User: The target is a bacterial calcium-binding protein, or possibly one domain of it: MGQPREESDREHRIADEVIVDAYDSIERAMSWYYYLEAKLRFPFAASCIVRRQSSPLKVGERIEVVGLASEDECMSEVLVVVTRSETNLAVPLGQLKCDSGDEQTCRAVEDWHYWLARGYAF

The starting binder is a nanobody: EVQLQASGGGLVQPGGSLRLSCAASGITVSENPMSWYRQAPGKQREVVATILRSGVAFYQDSVEGRFTISRDMAKNTVYLQMNSLKPEDTAVYFCNAGRRSDGFTRYWGQGTQVTVSS

The two are predicted to dock like this:
Amino acid sequence: MGQPREESDREHRIADEVIVDAYDSIERAMSWYYYLEAKLRFPFAASCIVRRQSSPLKVGERIEVVGLASEDECMSEVLVVVTRSETNLAVPLGQLKCDSGDEQTCRAVEDWHYWLARGYAF
Amino acid sequence: EVQLQASGGGLVQPGGSLRLSCAASGITVSENPMSWYRQAPGKQREVVATILRSGVAFYQDSVEGRFTISRDMAKNTVYLQMNSLKPEDTAVYFCNAGRRSDGFTRYWGQGTQVTVSS
């Protein structure tokens, strides 16, 4: 089946695995952080898909994601640490598409994009 | 086996103070986020305060400035200092640990009753 079924499966996964028992913004942020920490396998290759004023990445730029930023840095949005020209910097995960990683990693990145695209808040 | 033992509840007058304690075993309070929740009669359980692994703390708006979450790593214990208590703080208070693993698993202690009334 097409997009509606994938979205339904993703909705159930997020509800059951990510935000279960998460009733406010801090709980939702914590739940997302630890879900992503458990599912993402570093390093993985990614591409910038949108410009952000808070990030120097350009659309189409390929980079390597080497970790999550710290818990407290991720309480407003998920940030990841990337290596760019031999330096590390934190950028929004929502700015990146997973290009090369295992299925679990790329699915988790897509779950985060789905959450953002639906306008859900922490 | 993870065990969380909450204590320190009681009856107190408005404006008073209480300190809740949550002794943990089977889980390390400095390695996992720890939270206090409360549930008033007829209401859903709600988070009151959270302390992250880093030590950074967050609070529900209604208690910020009055409650302080802290931990003692040597005793593997989390505290909730509750000052300027109001009748609306009356609830059963639970401590909670979120353990990293496949999925964010939550472990709950037994609740301790806090009653704020004249």

Where do they meet?

Model: The site includes the target's helical residues I26, E27, M30, S31, Y34, E37, E71 and D72, with loop residues D24 and M75, so it mixes hydrophobic and acidic side chains. The nanobody uses all three CDR loops and some framework. Numbering is sequential along each chain and follows no antibody scheme. All structures and binding effects here are predictions, not experimental findings.

User: Binder G103, in CDR3, has no steady contact with the target. What does G to R at position 103 do?

Model: Predicted binding is essentially unchanged. The arginine finds no lasting partner in this design, and the starting nanobody remains the parent sequence, the one on which the next substitution is made.

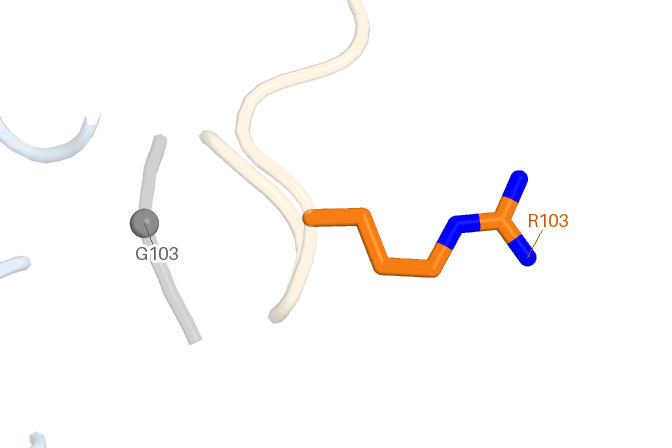
G to R at position 103, with the old binder laid onto the new pose, the old side chain gray and the new one orange; target residues, blue in close-ups, are too distant to appear. Only one of the repeated predictions is pictured each time, with dashes for its possible hydrogen bonds; some don't hold up in repeat predictions, and the text doesn't count them.

User: Binder L52, in CDR2, rests against target M30, E71, D72 and M75. What about L to Q at position 52?

Model: It is predicted to weaken binding. No reliable pose emerges, but a polar amide probably suits the two methionines less well than leucine does.

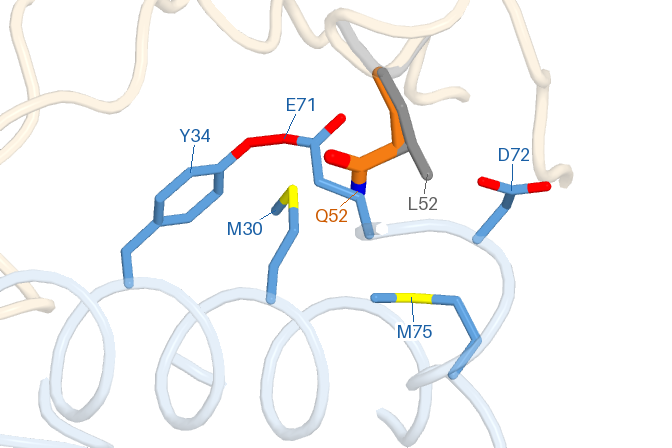
L to Q at position 52, laid onto the parent's pose beside target M30, Y34, E71, D72 and M75.

User: And L to E at position 52, among those same neighbors?

Model: This is computed to be unfavorable, with the placement left uncertain. A carboxylate would plausibly be repelled by target E71 and D72, besides sacrificing hydrophobic contact.

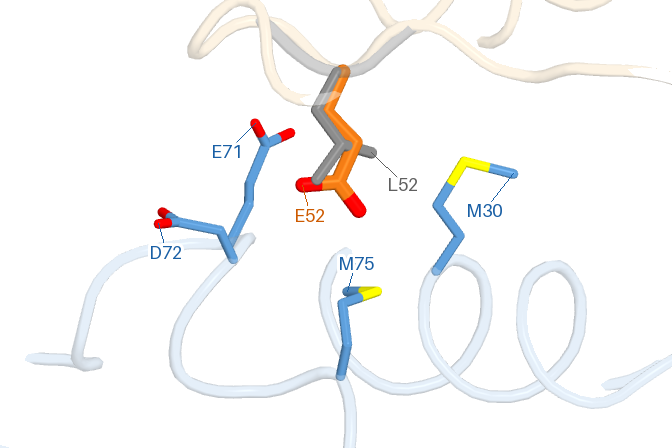
L to E at position 52, laid onto the parent's pose beside target M30, E71, D72 and M75.

User: Binder F58, also in CDR2, lies against target I26 and M75. How does F to E at position 58 fare?

Model: Weaker binding is predicted. The new contacts are unresolved, though the likely cost is putting a charge where a ring covers two hydrophobic side chains.

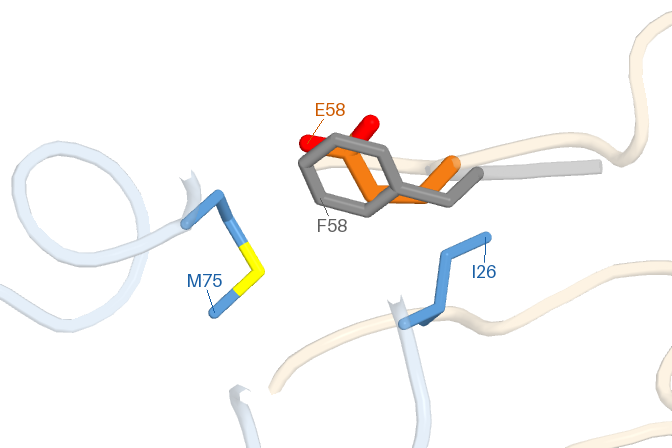
F to E at position 58, with target I26 and M75.

User: What if that ring gives way to something uncharged, with F to T at position 58?

Model: That too is computed to be unfavorable, and gives no dependable pose. Threonine may be too short to span target I26 and M75. The parent sequence keeps F58.

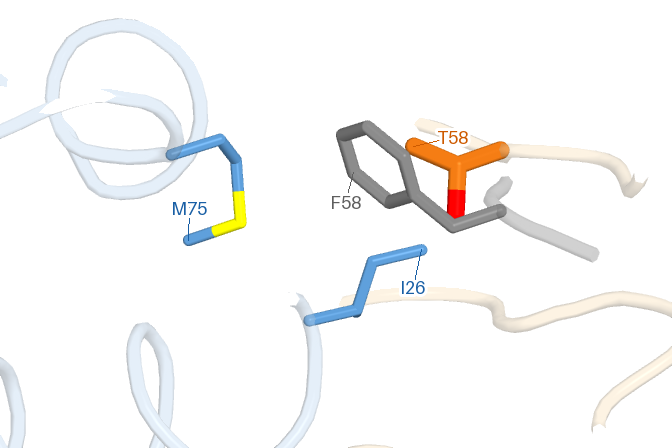
F to T at position 58, with target I26 and M75.

User: Back at the leucine beside target M30 and M75, what does L to Y at position 52 do?

Model: It is predicted to weaken binding. The nanobody cannot be placed with confidence, but a bulky, rigid ring may not fit the space that leucine fills.

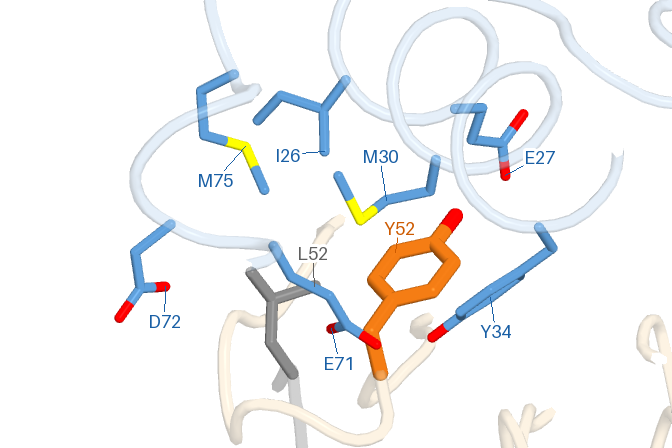
L to Y at position 52, with target residues including M30, E71, D72 and M75.

User: Binder V56, in CDR2, touches target D72. What about V to K at position 56?

Model: The computed effect is neutral. Lysine still touches D72 but forms no salt bridge, suggesting that an opposite charge nearby is not enough. The parent sequence keeps valine.

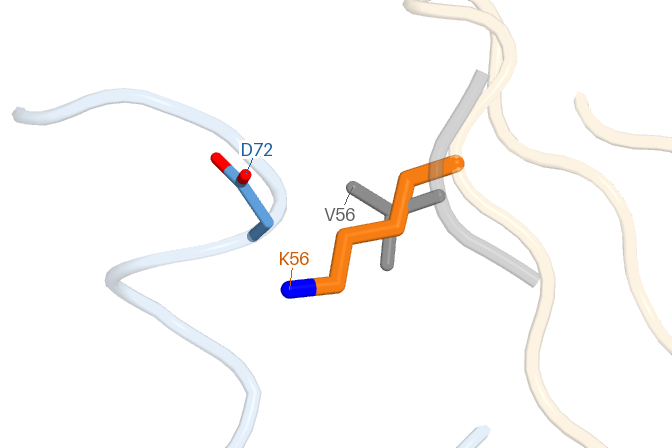
V to K at position 56, with target D72.

User: Binder R100, in CDR3, has no consistent partner. What comes of R to W at position 100?

Model: Predicted binding stays about level. Tryptophan meets target Y34, while binder R106 loses its salt bridge to target E27. The two changes may offset each other, and the substitution is not kept.

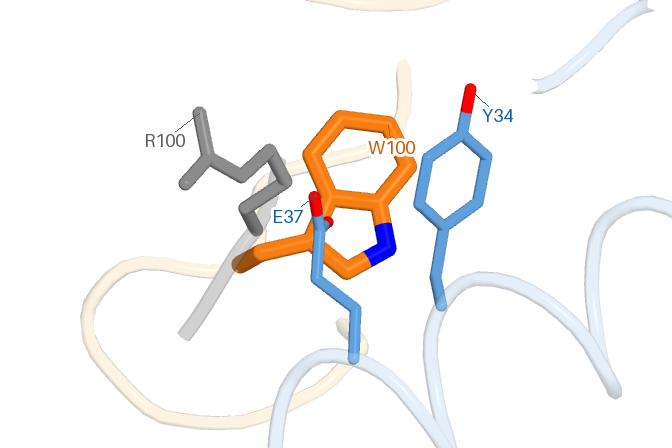
R to W at position 100, with target Y34 and E37.

User: Binder L52 touches two acids as well as the methionines. How about L to R at position 52?

Model: The design is computed to be unfavorable and has no trustworthy pose. Since either charge fares poorly here, hydrophobic fit probably matters more than pairing with target E71 or D72.

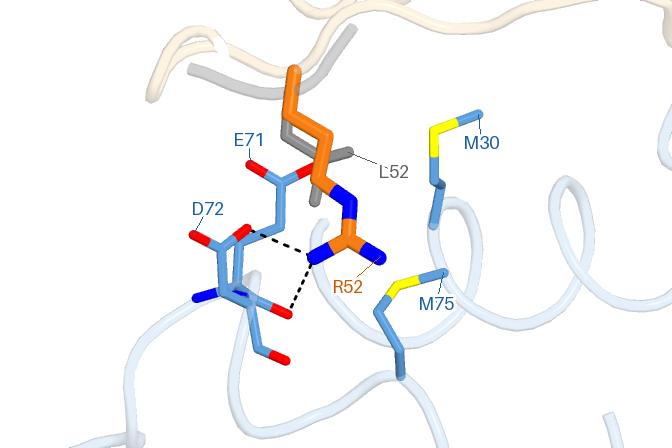
L to R at position 52, with target M30, E71, D72 and M75.

User: Returning to the unengaged arginine in CDR3, what does R to Y at position 100 do?

Model: It is predicted to strengthen binding, and this design becomes the parent sequence. Y100 settles against target Y34, Y35 and A38. Elsewhere, binder T50 reaches target I26 and binder F104 forms a backbone-to-backbone hydrogen bond with target E17, although binder R106 loses its salt bridge to E27. Tyrosine seems to fit this aromatic patch more fully than tryptophan, which reaches only Y34.

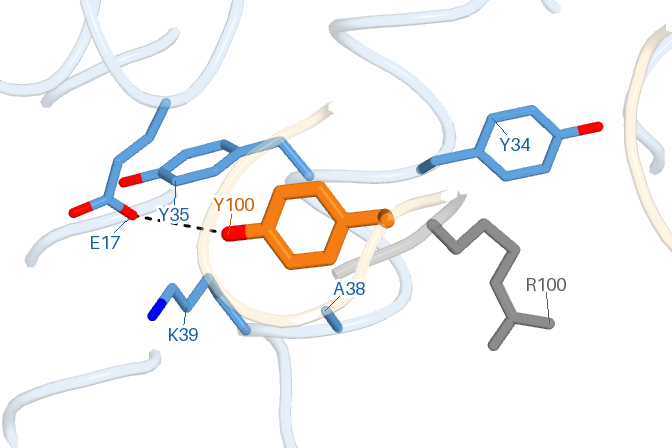
R to Y at position 100, with the old binder laid onto the new pose near target E17, Y34, Y35, A38 and K39.

User: With that tyrosine against target Y34, Y35 and A38, what follows from Y to E at position 100?

Model: Binding is predicted to weaken. The geometry is uncertain, but glutamate lacks a ring to lay against the patch and brings negative charge to an already acidic target.

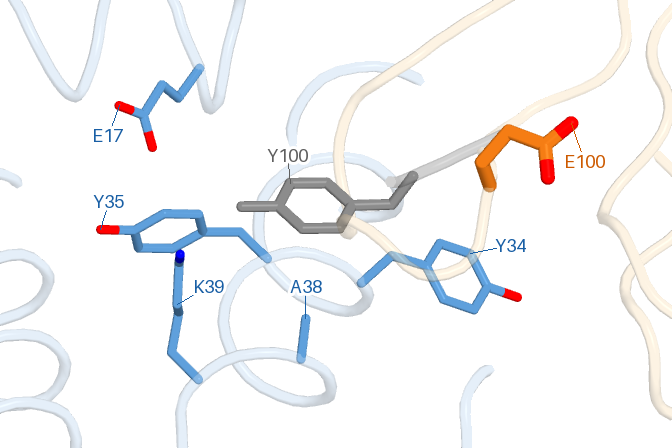
Y to E at position 100, with target E17, Y34, Y35, A38 and K39.

User: Binder R53, in CDR2, forms salt bridges with target E37 and E71, lies against Y34 and E71, and hydrogen bonds to both, using its backbone for E71. What about R to N at position 53?

Model: This is computed to be strongly unfavorable. No clear pose results. Asparagine is short and neutral, so it presumably gives up both the salt bridges and the reach to Y34.

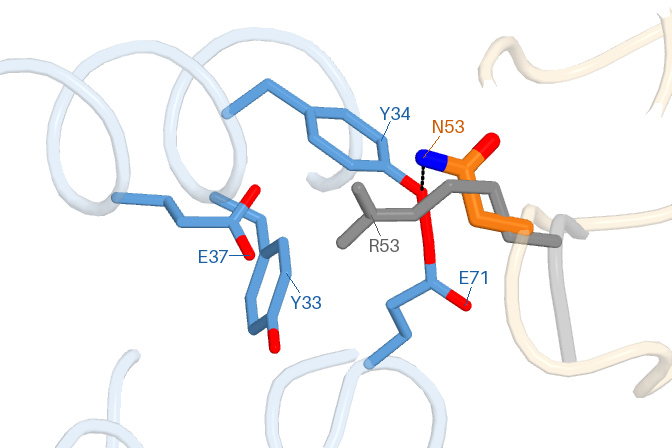
R to N at position 53, with target Y33, Y34, E37 and E71.

User: How does Y to L at position 100 compare with the ring on target Y34, Y35 and A38?

Model: It is predicted to weaken binding, and its contacts cannot be assigned. Hydrophobicity alone appears insufficient, and tyrosine's flat shape and length may be what count. Y100 stays.

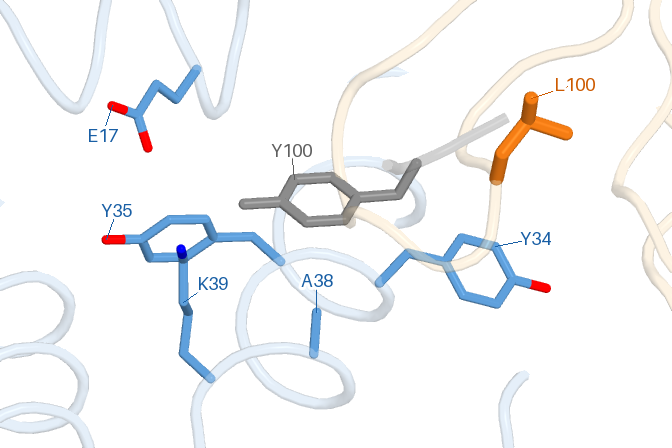
Y to L at position 100, with target E17, Y34, Y35, A38 and K39.

User: Binder S54, in CDR2, hydrogen bonds through its backbone to target E71. What does S to A at position 54 do?

Model: The substitution is computed to be unfavorable, with no settled pose. Alanine could make the same backbone bond, so that contact does not explain the result. The serine hydroxyl may support the loop or engage E71 itself.

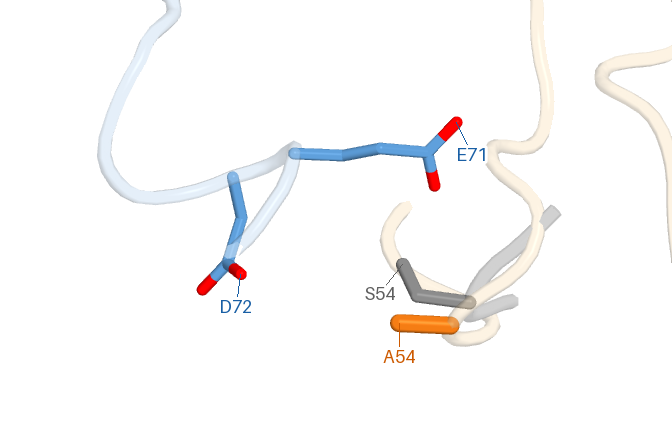
S to A at position 54, with target E71 and D72.

User: Binder G98, in CDR3, makes no lasting target contact. What about G to Y at position 98?

Model: Stronger binding is predicted, and Y98 joins Y100 in the parent sequence. The new tyrosine lies against target E27 and M30 and hydrogen bonds to E27. Binder R106 regains its salt bridge to E27 and meets target Y23. Binder Y37, V47 and T50 lose packing against target E27, D24 and I26, respectively, but filling the space beside glycine apparently outweighs that.

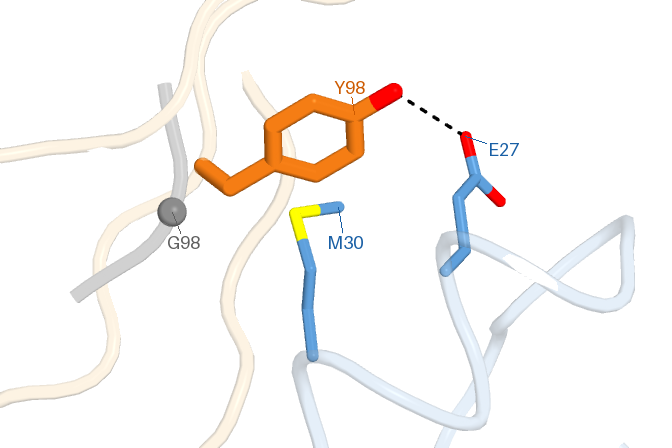
G to Y at position 98, with target E27 and M30.

User: Binder L52 still sits among target M30, E71, D72 and M75. What happens with L to A at position 52?

Model: It is predicted to weaken binding greatly. Alanine only grazes M30 and E71, and binder Y98 loses its hold on target E27 and M30. New contacts from binder R53 to target Y34 and binder F104 to target Y35 do not compensate. Leucine likely both fills its own space and helps seat Y98.

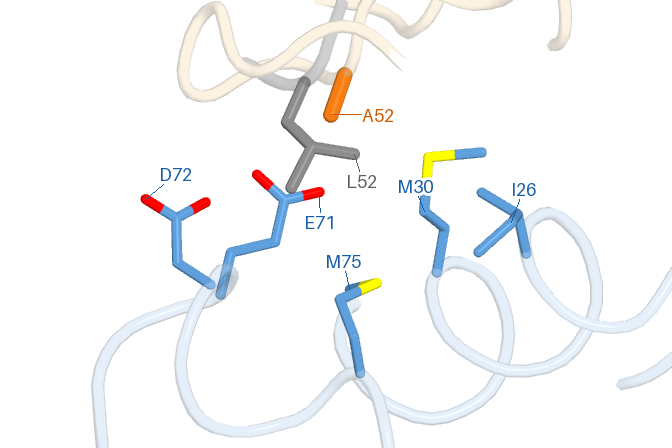
L to A at position 52, with target I26, M30, E71, D72 and M75.

User: Binder T50, in CDR2, contacts target M30. What about T to V at position 50?

Model: That is computed to be unfavorable. Valine keeps the M30 contact, but binder L52 parts from target M75. The two side chains are similar in size, so threonine's hydroxyl may help position the loop.

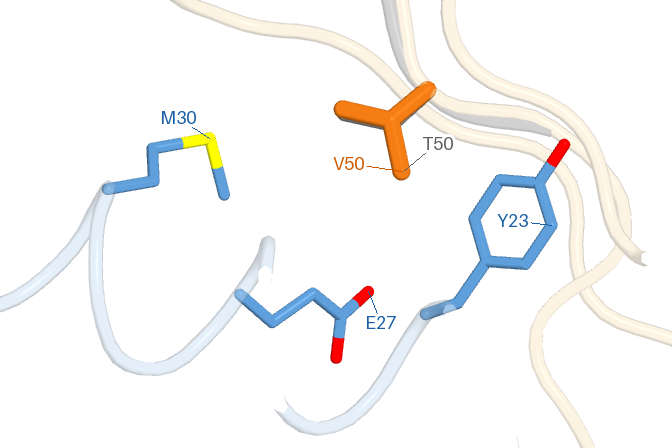
T to V at position 50, with the old binder laid onto the new pose near target Y23, E27 and M30.

User: In the current parent sequence, binder G103 just brushes target E17. What does G to R at position 103 do here?

Model: It is computed to be strongly favorable and is carried forward. R103 forms a salt bridge with target D21, hydrogen bonds to the backbone of D16 and lies along E17. Binder T50 also picks up target I26, and Y100 renews contact with target Y35 and A38. The same substitution is neutral in the starting nanobody, so Y98, Y100 or both probably position CDR3 where arginine can reach these partners.

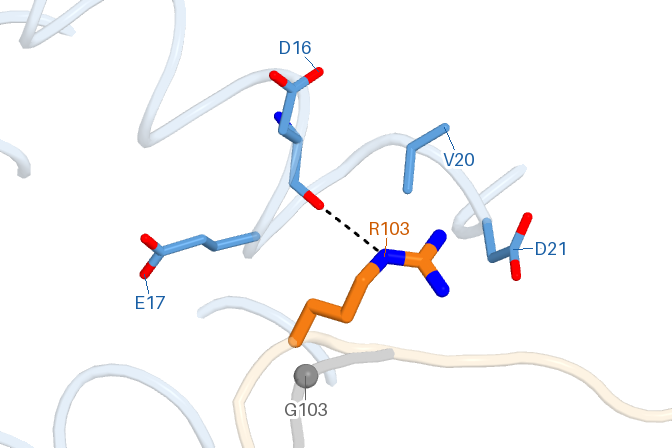
G to R at position 103, with target D16, E17, V20 and D21.

User: Binder F104, in CDR3, nestles among target D21, A22, M30, S31 and Y34, with a backbone hydrogen bond to E17. What about F to W at position 104?

Model: Much weaker binding is predicted. Tryptophan retains M30, S31 and Y34, and touches target V18 and bonds to its backbone, but loses E17, D21 and A22. Binder R106 also loses a backbone hydrogen bond to D21, while binder Y37 gains contact with target Y23. The larger ring probably shifts CDR3 out of a snug fit, and F104 stays.

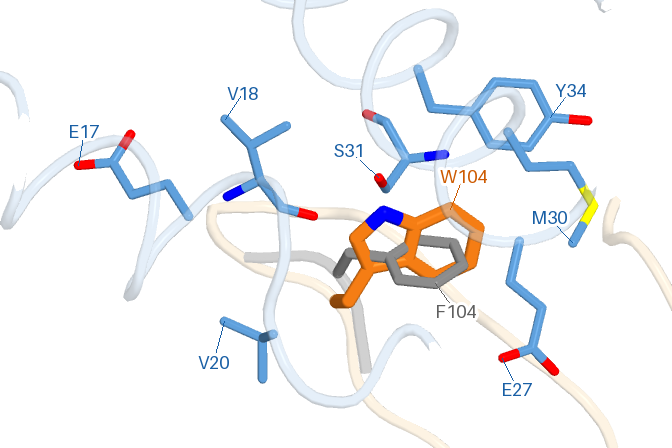
F to W at position 104, with target residues including E17, V18, M30, S31 and Y34.

User: Which design comes out best overall?

Model: The one combining G to Y at position 98, R to Y at position 100 and G to R at position 103: EVQLQASGGGLVQPGGSLRLSCAASGITVSENPMSWYRQAPGKQREVVATILRSGVAFYQDSVEGRFTISRDMAKNTVYLQMNSLKPEDTAVYFCNAYRYSDRFTRYWGQGTQVTVSS

It is predicted to bind far more strongly than the starting nanobody, and its interface is modelled with confidence.

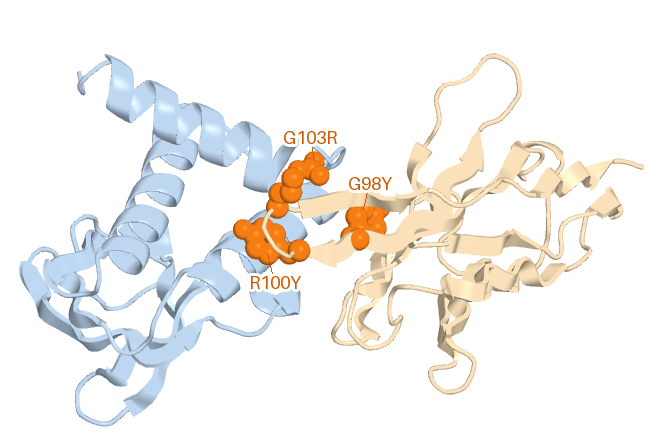
The whole final complex, with the target pale blue, the binder pale orange and side chains that differ from the start as orange spheres.

User: What does this target want from a binder?

Model: The predictions favor close-fitting hydrophobic side chains over target I26, M30, Y34 and M75, with arginines reaching the surrounding acids. In the binder's CDR2, that means leucine at 52, phenylalanine at 58 and arginine at 53, next to target E37 and E71, supported by the small hydroxyl-bearing T50 and S54.

In CDR3, they favor tyrosine at 98 against target E27 and M30, tyrosine at 100 against Y34, Y35 and A38, and phenylalanine at 104. Binder R106 pairs with target E27, and R103 pairs with target D21 in the design carrying both tyrosines.

They disfavor polar, charged, smaller or bulkier replacements at 52, loss of the ring at 58 or 100, a short neutral residue at 53, removal of the hydroxyl at 50 or 54, and a larger ring at 104. Added positive charge appears to help only where the loop brings it to a specific partner.